The target was an HTH arsR-type domain-containing protein from Patescibacteria bacterium.

Target sequence: MTIKYLEKIFKSLATRKRLEIIKLLTTQGGMSVSDIANRIKLSLKSTSKHLIVLRQAGFLDREQKQYDALYSLAADLSSHERYLLKLVSD

Starting binder sequence: FSEKLKKYIIRTIQNLAELVRVGLADLERFKEFIEEIRQVAIESGNEKFAKNLLELRDHSVKTIESQ

The predicted pose of the binder on its target:
Amino acid sequence: MTIKYLEKIFKSLATRKRLEIIKLLTTQGGMSVSDIANRIKLSLKSTSKHLIVLRQAGFLDREQKQYDALYSLAADLSSHERYLLKLVSD
Amino acid sequence: FSEKLKKYIIRTIQNLAELVRVGLADLERFKEFIEEIRQVAIESGNEKFAKNLLELRDHSVKTIESQ
Repeated sequence: MTIKYLEKIFKSLATRKRLEIIKLLTTQGGMSVSDIANRIKLSLKSTSKHLIVLRQAGFLDREQKQYDALYSLAADLSSHERYLLKLVSD
Repeated sequence: FSEKLKKYIIRTIQNLAELVRVGLADLERFKEFIEEIRQVAIESGNEKFAKNLLELRDHSVKTIESQ
């Protein structure tokens, strides 16, 4: 694991709203951008930007469904990412 | 560790501490997470930063428990 990878992970978590998204997804299956936006009380645009950042850091998978793309926690999280999930799970 | 990485780590810990304070994350897992980062910092030769993480943990725990 490289320092640049750690920087990407921690940069993605340096915003409270992104931690709230991760926690939300630990208790939910896949969620659409609009459902996430409603739960964290942000605009669709801001929520979409947060989801892109989290996906690029490896926290989320995106799957196109019938009506919307659904975001969920990635199936192949790194050991450090998995440890973070344990912290906010329950 | 770069200064940017250290800043992101501190901000992440502060954000997590707030989640613990409002009942959205577990205090013992929060302490364990900081210990994990401390070990990574030590292994990377960042021992002063590792010490700073202990101080941040202790301060955060004291603040959380005083509520």

All structures and binding effects described here were predicted by computation, not measured.

The first step changed binder Ala25 to Met. The variant showed greatly reduced predicted binding, and the starting design remained the incumbent. This loop position only grazed target Leu87 and Val88 with either side chain, so the extra bulk bought nothing. Elsewhere, binder Leu16 traded target Leu87 for Val88, and binder Leu19 lost target Leu19. The interface may have shifted, but the contacts did not clearly explain so large a loss.

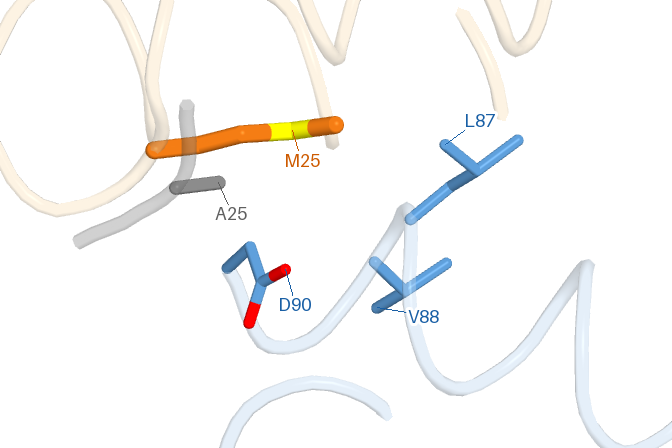
Ala25 to Met beside target Leu87, Val88 and Asp90, with the old side chain gray, the new one orange and target residues blue. Only one of the repeated predictions is pictured each time, with dashes for its possible hydrogen bonds; some don't hold up in repeat predictions, and the text doesn't count them.

The next step combined Leu19 to Phe, Arg29 to Trp and Phe33 to Met on the binder. Predicted affinity decreased sharply relative to the incumbent. Phe19 added contacts with target Arg16 and Glu20, but neither new residue in helix 2 held the target steadily. Arg29 had hydrogen-bonded to the backbone of target Lys86 and Ser89, and Phe33 had lain against target Phe10, Tyr83, Leu84 and Leu87. Losing both anchors probably outweighed any gain.

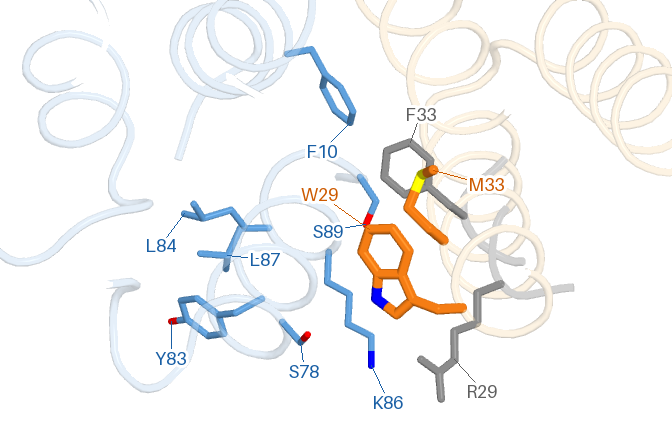
Arg29 to Trp and Phe33 to Met, with target Phe10, Tyr83, Leu84, Lys86, Leu87 and Ser89.

Binder Thr12 to Ile, Asn15 to Asp and Phe33 to Met were then computed together, and the outcome was strongly negative for binding. The variant could not be placed reliably on the target. In helix 1, Thr12 had hydrogen-bonded to the backbone of target Phe10, and Asn15 to that of target Leu13 and Ala14. Neither isoleucine nor charged aspartate has a side-chain donor, although no single replacement could be blamed.

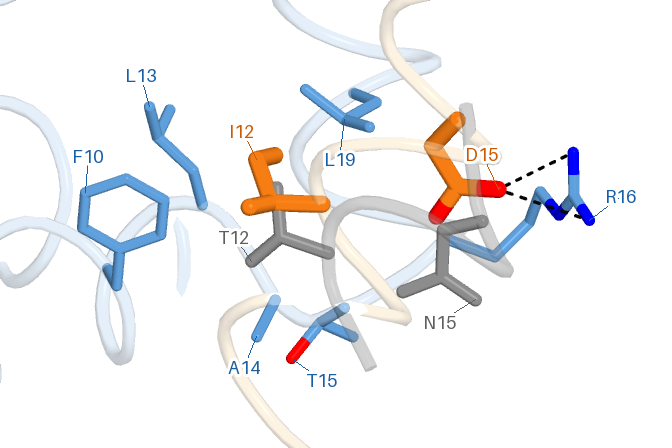
Asn15 to Asp and Thr12 to Ile, with target Phe10, Leu13, Ala14, Thr15, Arg16 and Leu19.

The variant with binder Leu19 to Met alone showed improved predicted binding and became the incumbent. In this helix 1 position, leucine had touched only target Leu19, whereas methionine also reached target Arg16. Its flexible, unbranched chain may have fitted this surface better. The gain came despite the loss of binder Glu18's salt bridge to target Arg16 and binder Asn15's hydrogen bond to target Leu13.

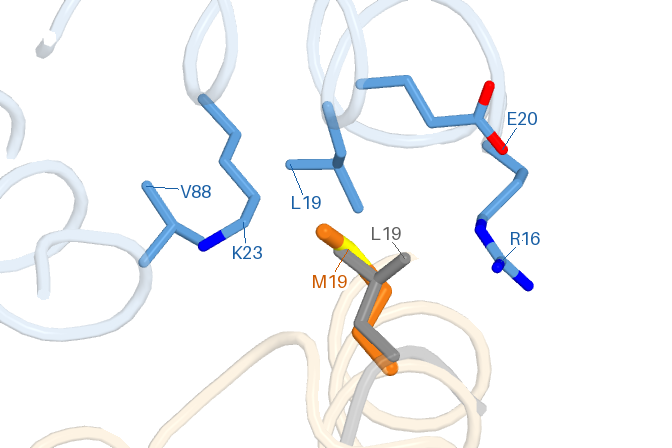
Leu19 to Met, with target Arg16, Leu19, Glu20, Lys23 and Val88.

Binder Thr12 to Ile was next tried by itself, and predicted affinity fell far below the incumbent's. Isoleucine kept the contacts with target Phe10 and Leu13 and added Ala14, but gave up the hydrogen bond to the Phe10 backbone. The threonine hydroxyl therefore seemed to be worth more than extra nonpolar surface, perhaps because it satisfied a backbone group shielded from water.

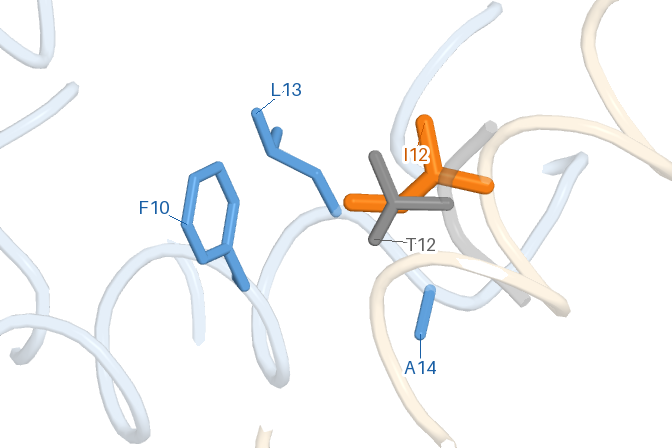
Thr12 to Ile, with target Phe10, Leu13 and Ala14.

A step with binder Asp26 to Glu, Glu32 to Thr and Glu36 to Arg gave a computed outcome that was negative for binding. Loop residue Asp26 had shared a backbone hydrogen bond with target Leu87, whereas Glu26 sat near the like charge of target Asp90. In helix 2, Thr32 touched target Leu87 but lost Glu32's hydrogen bond to target Tyr83. Arg36 reached both of those residues, which apparently did not make up for the poorer polar pairing.

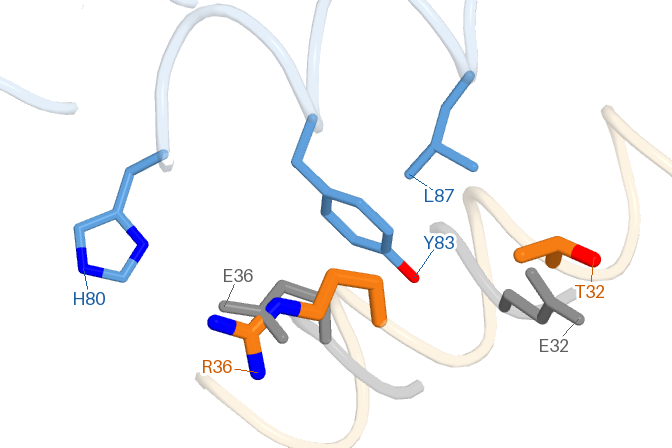
Glu36 to Arg and Glu32 to Thr, with target His80, Tyr83 and Leu87.

On its own, binder Phe33 to Met showed reduced predicted binding. Methionine still met target Tyr83, Leu84 and Leu87 but no longer reached Phe10, and binder Leu16 lost target Leu84. The broad, rigid ring probably bridged this hydrophobic patch in a way that a slimmer chain could not.

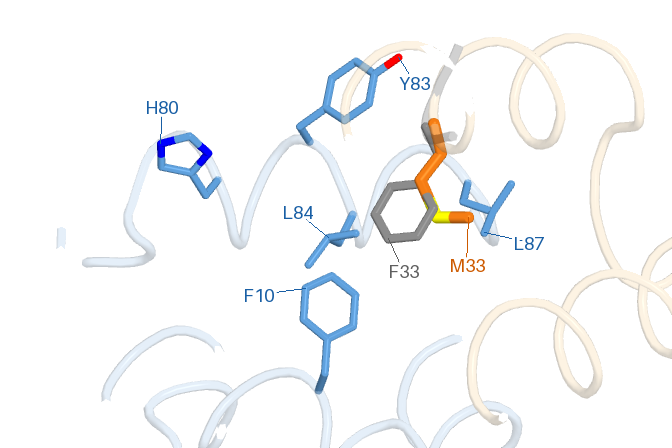
Phe33 to Met, with target Phe10, His80, Tyr83, Leu84 and Leu87.

Binder Leu5 to His, Glu32 to Phe and Ile37 to Met followed, and predicted affinity decreased steeply. No dependable bound arrangement emerged. Leu5, in helix 1, had nestled among target Ile3, Leu6, Glu7 and Phe10, a largely nonpolar site that may suit histidine poorly. Ile37 had also touched target Phe10, and Phe32 could not repeat the glutamate's hydrogen bond to target Tyr83, so the cause stayed open.

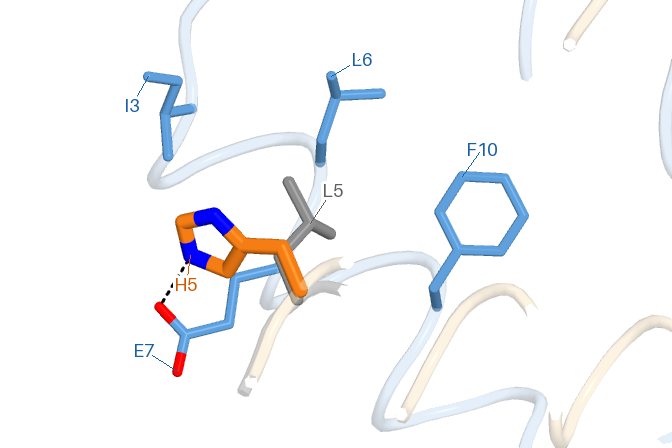
Leu5 to His, with target Ile3, Leu6, Glu7 and Phe10.

Binder Asn15 to Ala, Leu24 to Met and Arg29 to Lys came next. The computed outcome was positive for binding, and this variant became the incumbent. Ala15 gave up the hydrogen bond to target Ala14 and lay against target Thr15 and Arg16. Met24, in the loop, kept the backbone hydrogen bond to target Lys23 and extended to Glu20, which binder Met19 now touched too. Lys29 retained the bond to the backbone of target Ser89. A closer fit around target Arg16 and Glu20 may have helped, but the credit belonged to the set.

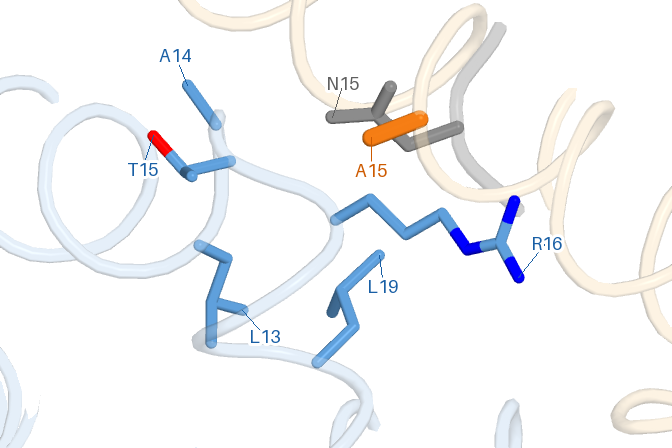
Asn15 to Ala, with target Leu13, Ala14, Thr15, Arg16 and Leu19.

The variant carrying binder Ser2 to Ile, Lys4 to Glu and Ala25 to Asn showed much weaker predicted binding. Ile2 touched target Ile3 but lost serine's hydrogen bond to target Glu7, while Glu4 offered only slight contact and a like charge to that same glutamate. Asn25 gained a hydrogen bond to the backbone of target Val88, yet binder Lys29 lost its bond to target Ser89 and binder Leu16 lost target Leu87. Both ends of the interface seemed to suffer.

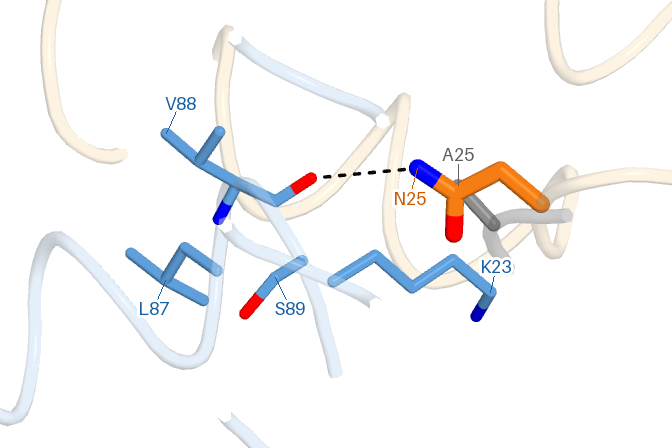
Ala25 to Asn, with target Lys23, Leu87, Val88 and Ser89.

With binder Arg11 to Glu, predicted affinity roughly matched that of the incumbent, which was retained. Both side chains rested against target Ala14 from helix 1. Alanine offers no charge to pair with, which may be why the reversal mattered so little.

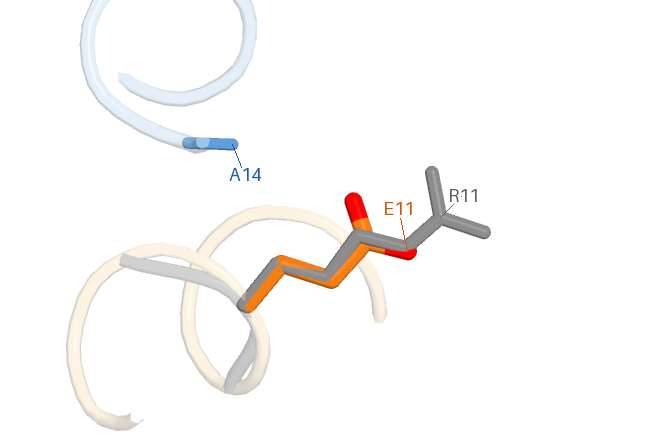
Arg11 to Glu, with target Ala14.

Binder Ile9 to Phe, Arg11 to Trp and Glu36 to Arg gave a strongly negative computed outcome. The complex was too uncertain for new contacts to be assigned. Ile9 had lain against target Phe10 and Arg11 against target Ala14, so large rings may have crowded helix 1 off the surface. A contribution from Arg36 could not be excluded.

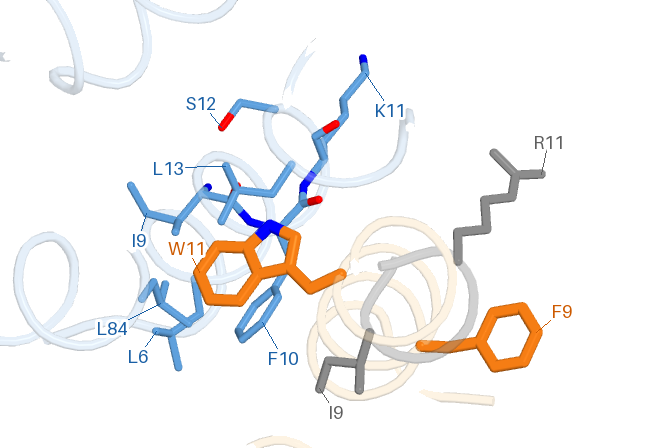
Ile9 to Phe and Arg11 to Trp, laid onto the earlier design's pose, with target Leu6, Ile9, Phe10, Lys11, Leu13 and Leu84.

The variant with binder Met19 to Leu, Lys29 to Arg and Phe33 to Leu showed reduced predicted binding. Leu19 kept target Arg16, Leu19 and Glu20 but missed Val88, which methionine had reached in the incumbent. Arg29 formed a salt bridge with target Asp90, though it also approached the like charge of Lys86. Leu33 held only target Leu87, losing Phe10 and Leu84. The result agreed with the earlier single replacements, which had favored Met19 and Phe33.

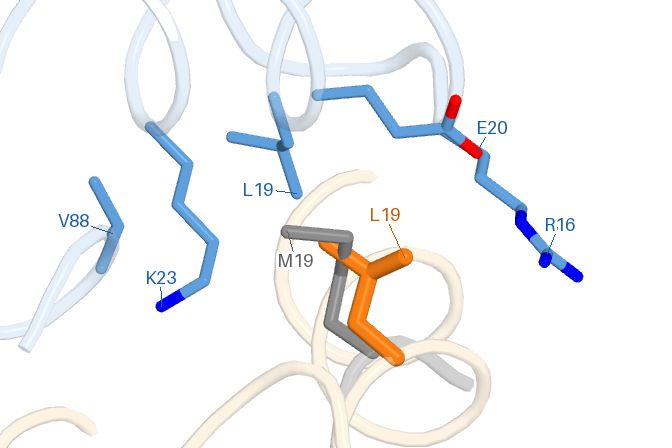
Met19 to Leu, with target Arg16, Leu19, Glu20, Lys23 and Val88.

Binder Lys4 to Met, Thr12 to Arg and Glu32 to Gln were combined, and predicted affinity dropped far below the incumbent's. No trustworthy placement was found. Lys4 had touched target Glu7, and Glu32 by now only brushed target Tyr83. Arg12 was the likeliest cause, since it put a long, charged chain where a small hydroxyl had met the backbone of target Phe10, but it was not tested alone.

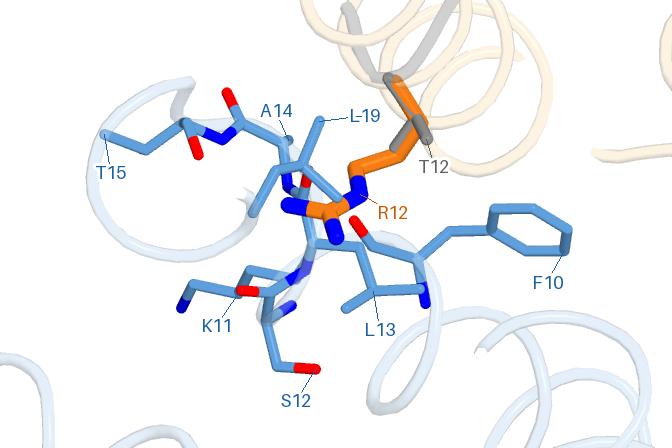
Thr12 to Arg, laid onto the earlier design's pose, with target Phe10, Lys11, Leu13, Ala14, Thr15 and Leu19.

For binder Ile9 to Leu, Ala15 to Leu and Glu32 to Lys, the computed outcome was heavily negative for binding. Positions 9 and 32 contacted the target much as before. Leu15 added target Ala14 and Leu19, but binder Thr12 lost target Leu13, and binder Met19 lost target Arg16 and Glu20. The larger side chain may have propped helix 1 away from the target at its neighbors' expense.

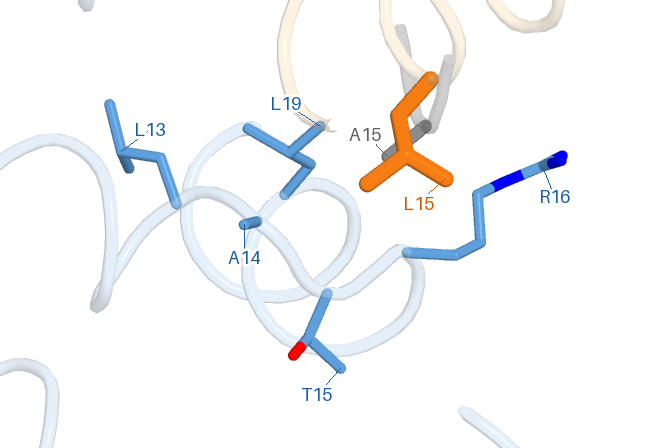
Ala15 to Leu, with target Leu13, Ala14, Thr15, Arg16 and Leu19.

The variant with binder Lys4 to Leu, Arg11 to Glu and Glu36 to Leu showed improved predicted binding and became the incumbent. Leu4 stayed against target Glu7, and Glu11 only skimmed target Ala14. Leu36 settled onto target Tyr83, which glutamate had hardly reached, and binder Phe33 regained that ring too. Because Arg11 to Glu had been neutral alone, the leucines probably supplied the gain, plausibly through better nonpolar cover of the tyrosine.

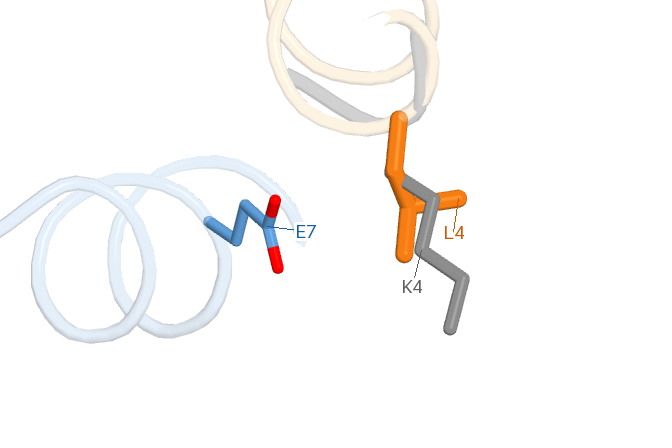
Lys4 to Leu, with target Glu7.

With binder Ile9 to Val, Glu11 to Asp and Leu16 to Phe, predicted affinity was about level with the incumbent, which stayed in place. Val9 kept target Phe10, and Asp11 rested on target Ala14. Phe16 held target Leu87 but exchanged Leu19 for Val88. Binder Glu18 recovered its salt bridge to target Arg16, while binder Val22 lost that residue and binder Met24 lost packing with target Lys23. Gains and losses appeared to cancel.

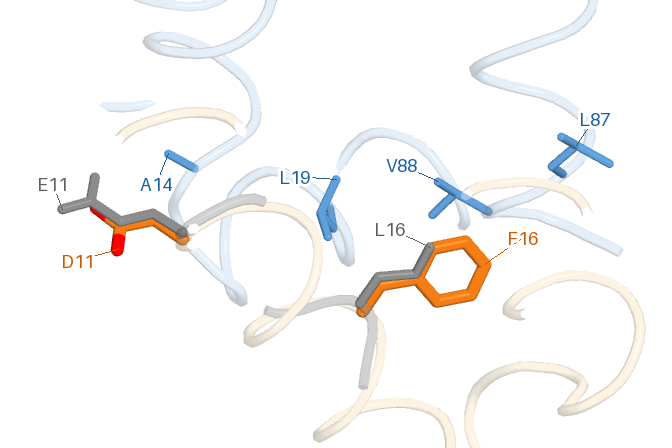
Leu16 to Phe and Glu11 to Asp, with target Ala14, Leu19, Leu87 and Val88.

The best design overall carried Lys4 to Leu, Arg11 to Glu, Asn15 to Ala, Leu19 to Met, Leu24 to Met, Arg29 to Lys and Glu36 to Leu. It was predicted to bind far better than the start, with a confidently modelled interface.

Final binder sequence: FSELLKKYIIETIQALAEMVRVGMADLEKFKEFIELIRQVAIESGNEKFAKNLLELRDHSVKTIESQ

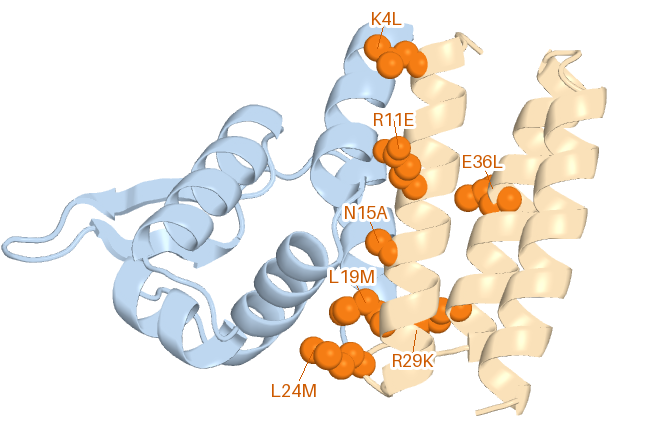
The whole final complex, with the target pale blue, the binder pale orange and the side chains that differ from the start as orange spheres.

The predictions favored a binder that surrounded target Phe10 with Leu5, Tyr8, Ile9, Thr12 and Phe33. Single replacements gave the clearest preferences: threonine at 12 for its hydrogen bond to the target backbone, an aromatic ring at 33 spanning target Phe10, Tyr83, Leu84 and Leu87, and flexible methionine at 19 beside target Arg16 and Leu19.

Combined replacements suggested, less firmly, a small residue at binder position 15, a hydrophobic one at 16, methionine at 24 near target Glu20 and Lys23, and leucines at 4 and 36 against target Glu7 and Tyr83. They also favored hydrogen-bond donors at 2 for target Glu7 and at 29 for the backbone of target Lys86 and Ser89. Position 11 tolerated either charge.

The predictions argued against losing the binder's Thr12 hydroxyl or Phe33 ring, and against enlarging Ala25. More tentatively, they disfavored bulk at binder positions 9 and 15, a polar residue at 5, and acidic side chains reaching toward target Glu7 or Asp90.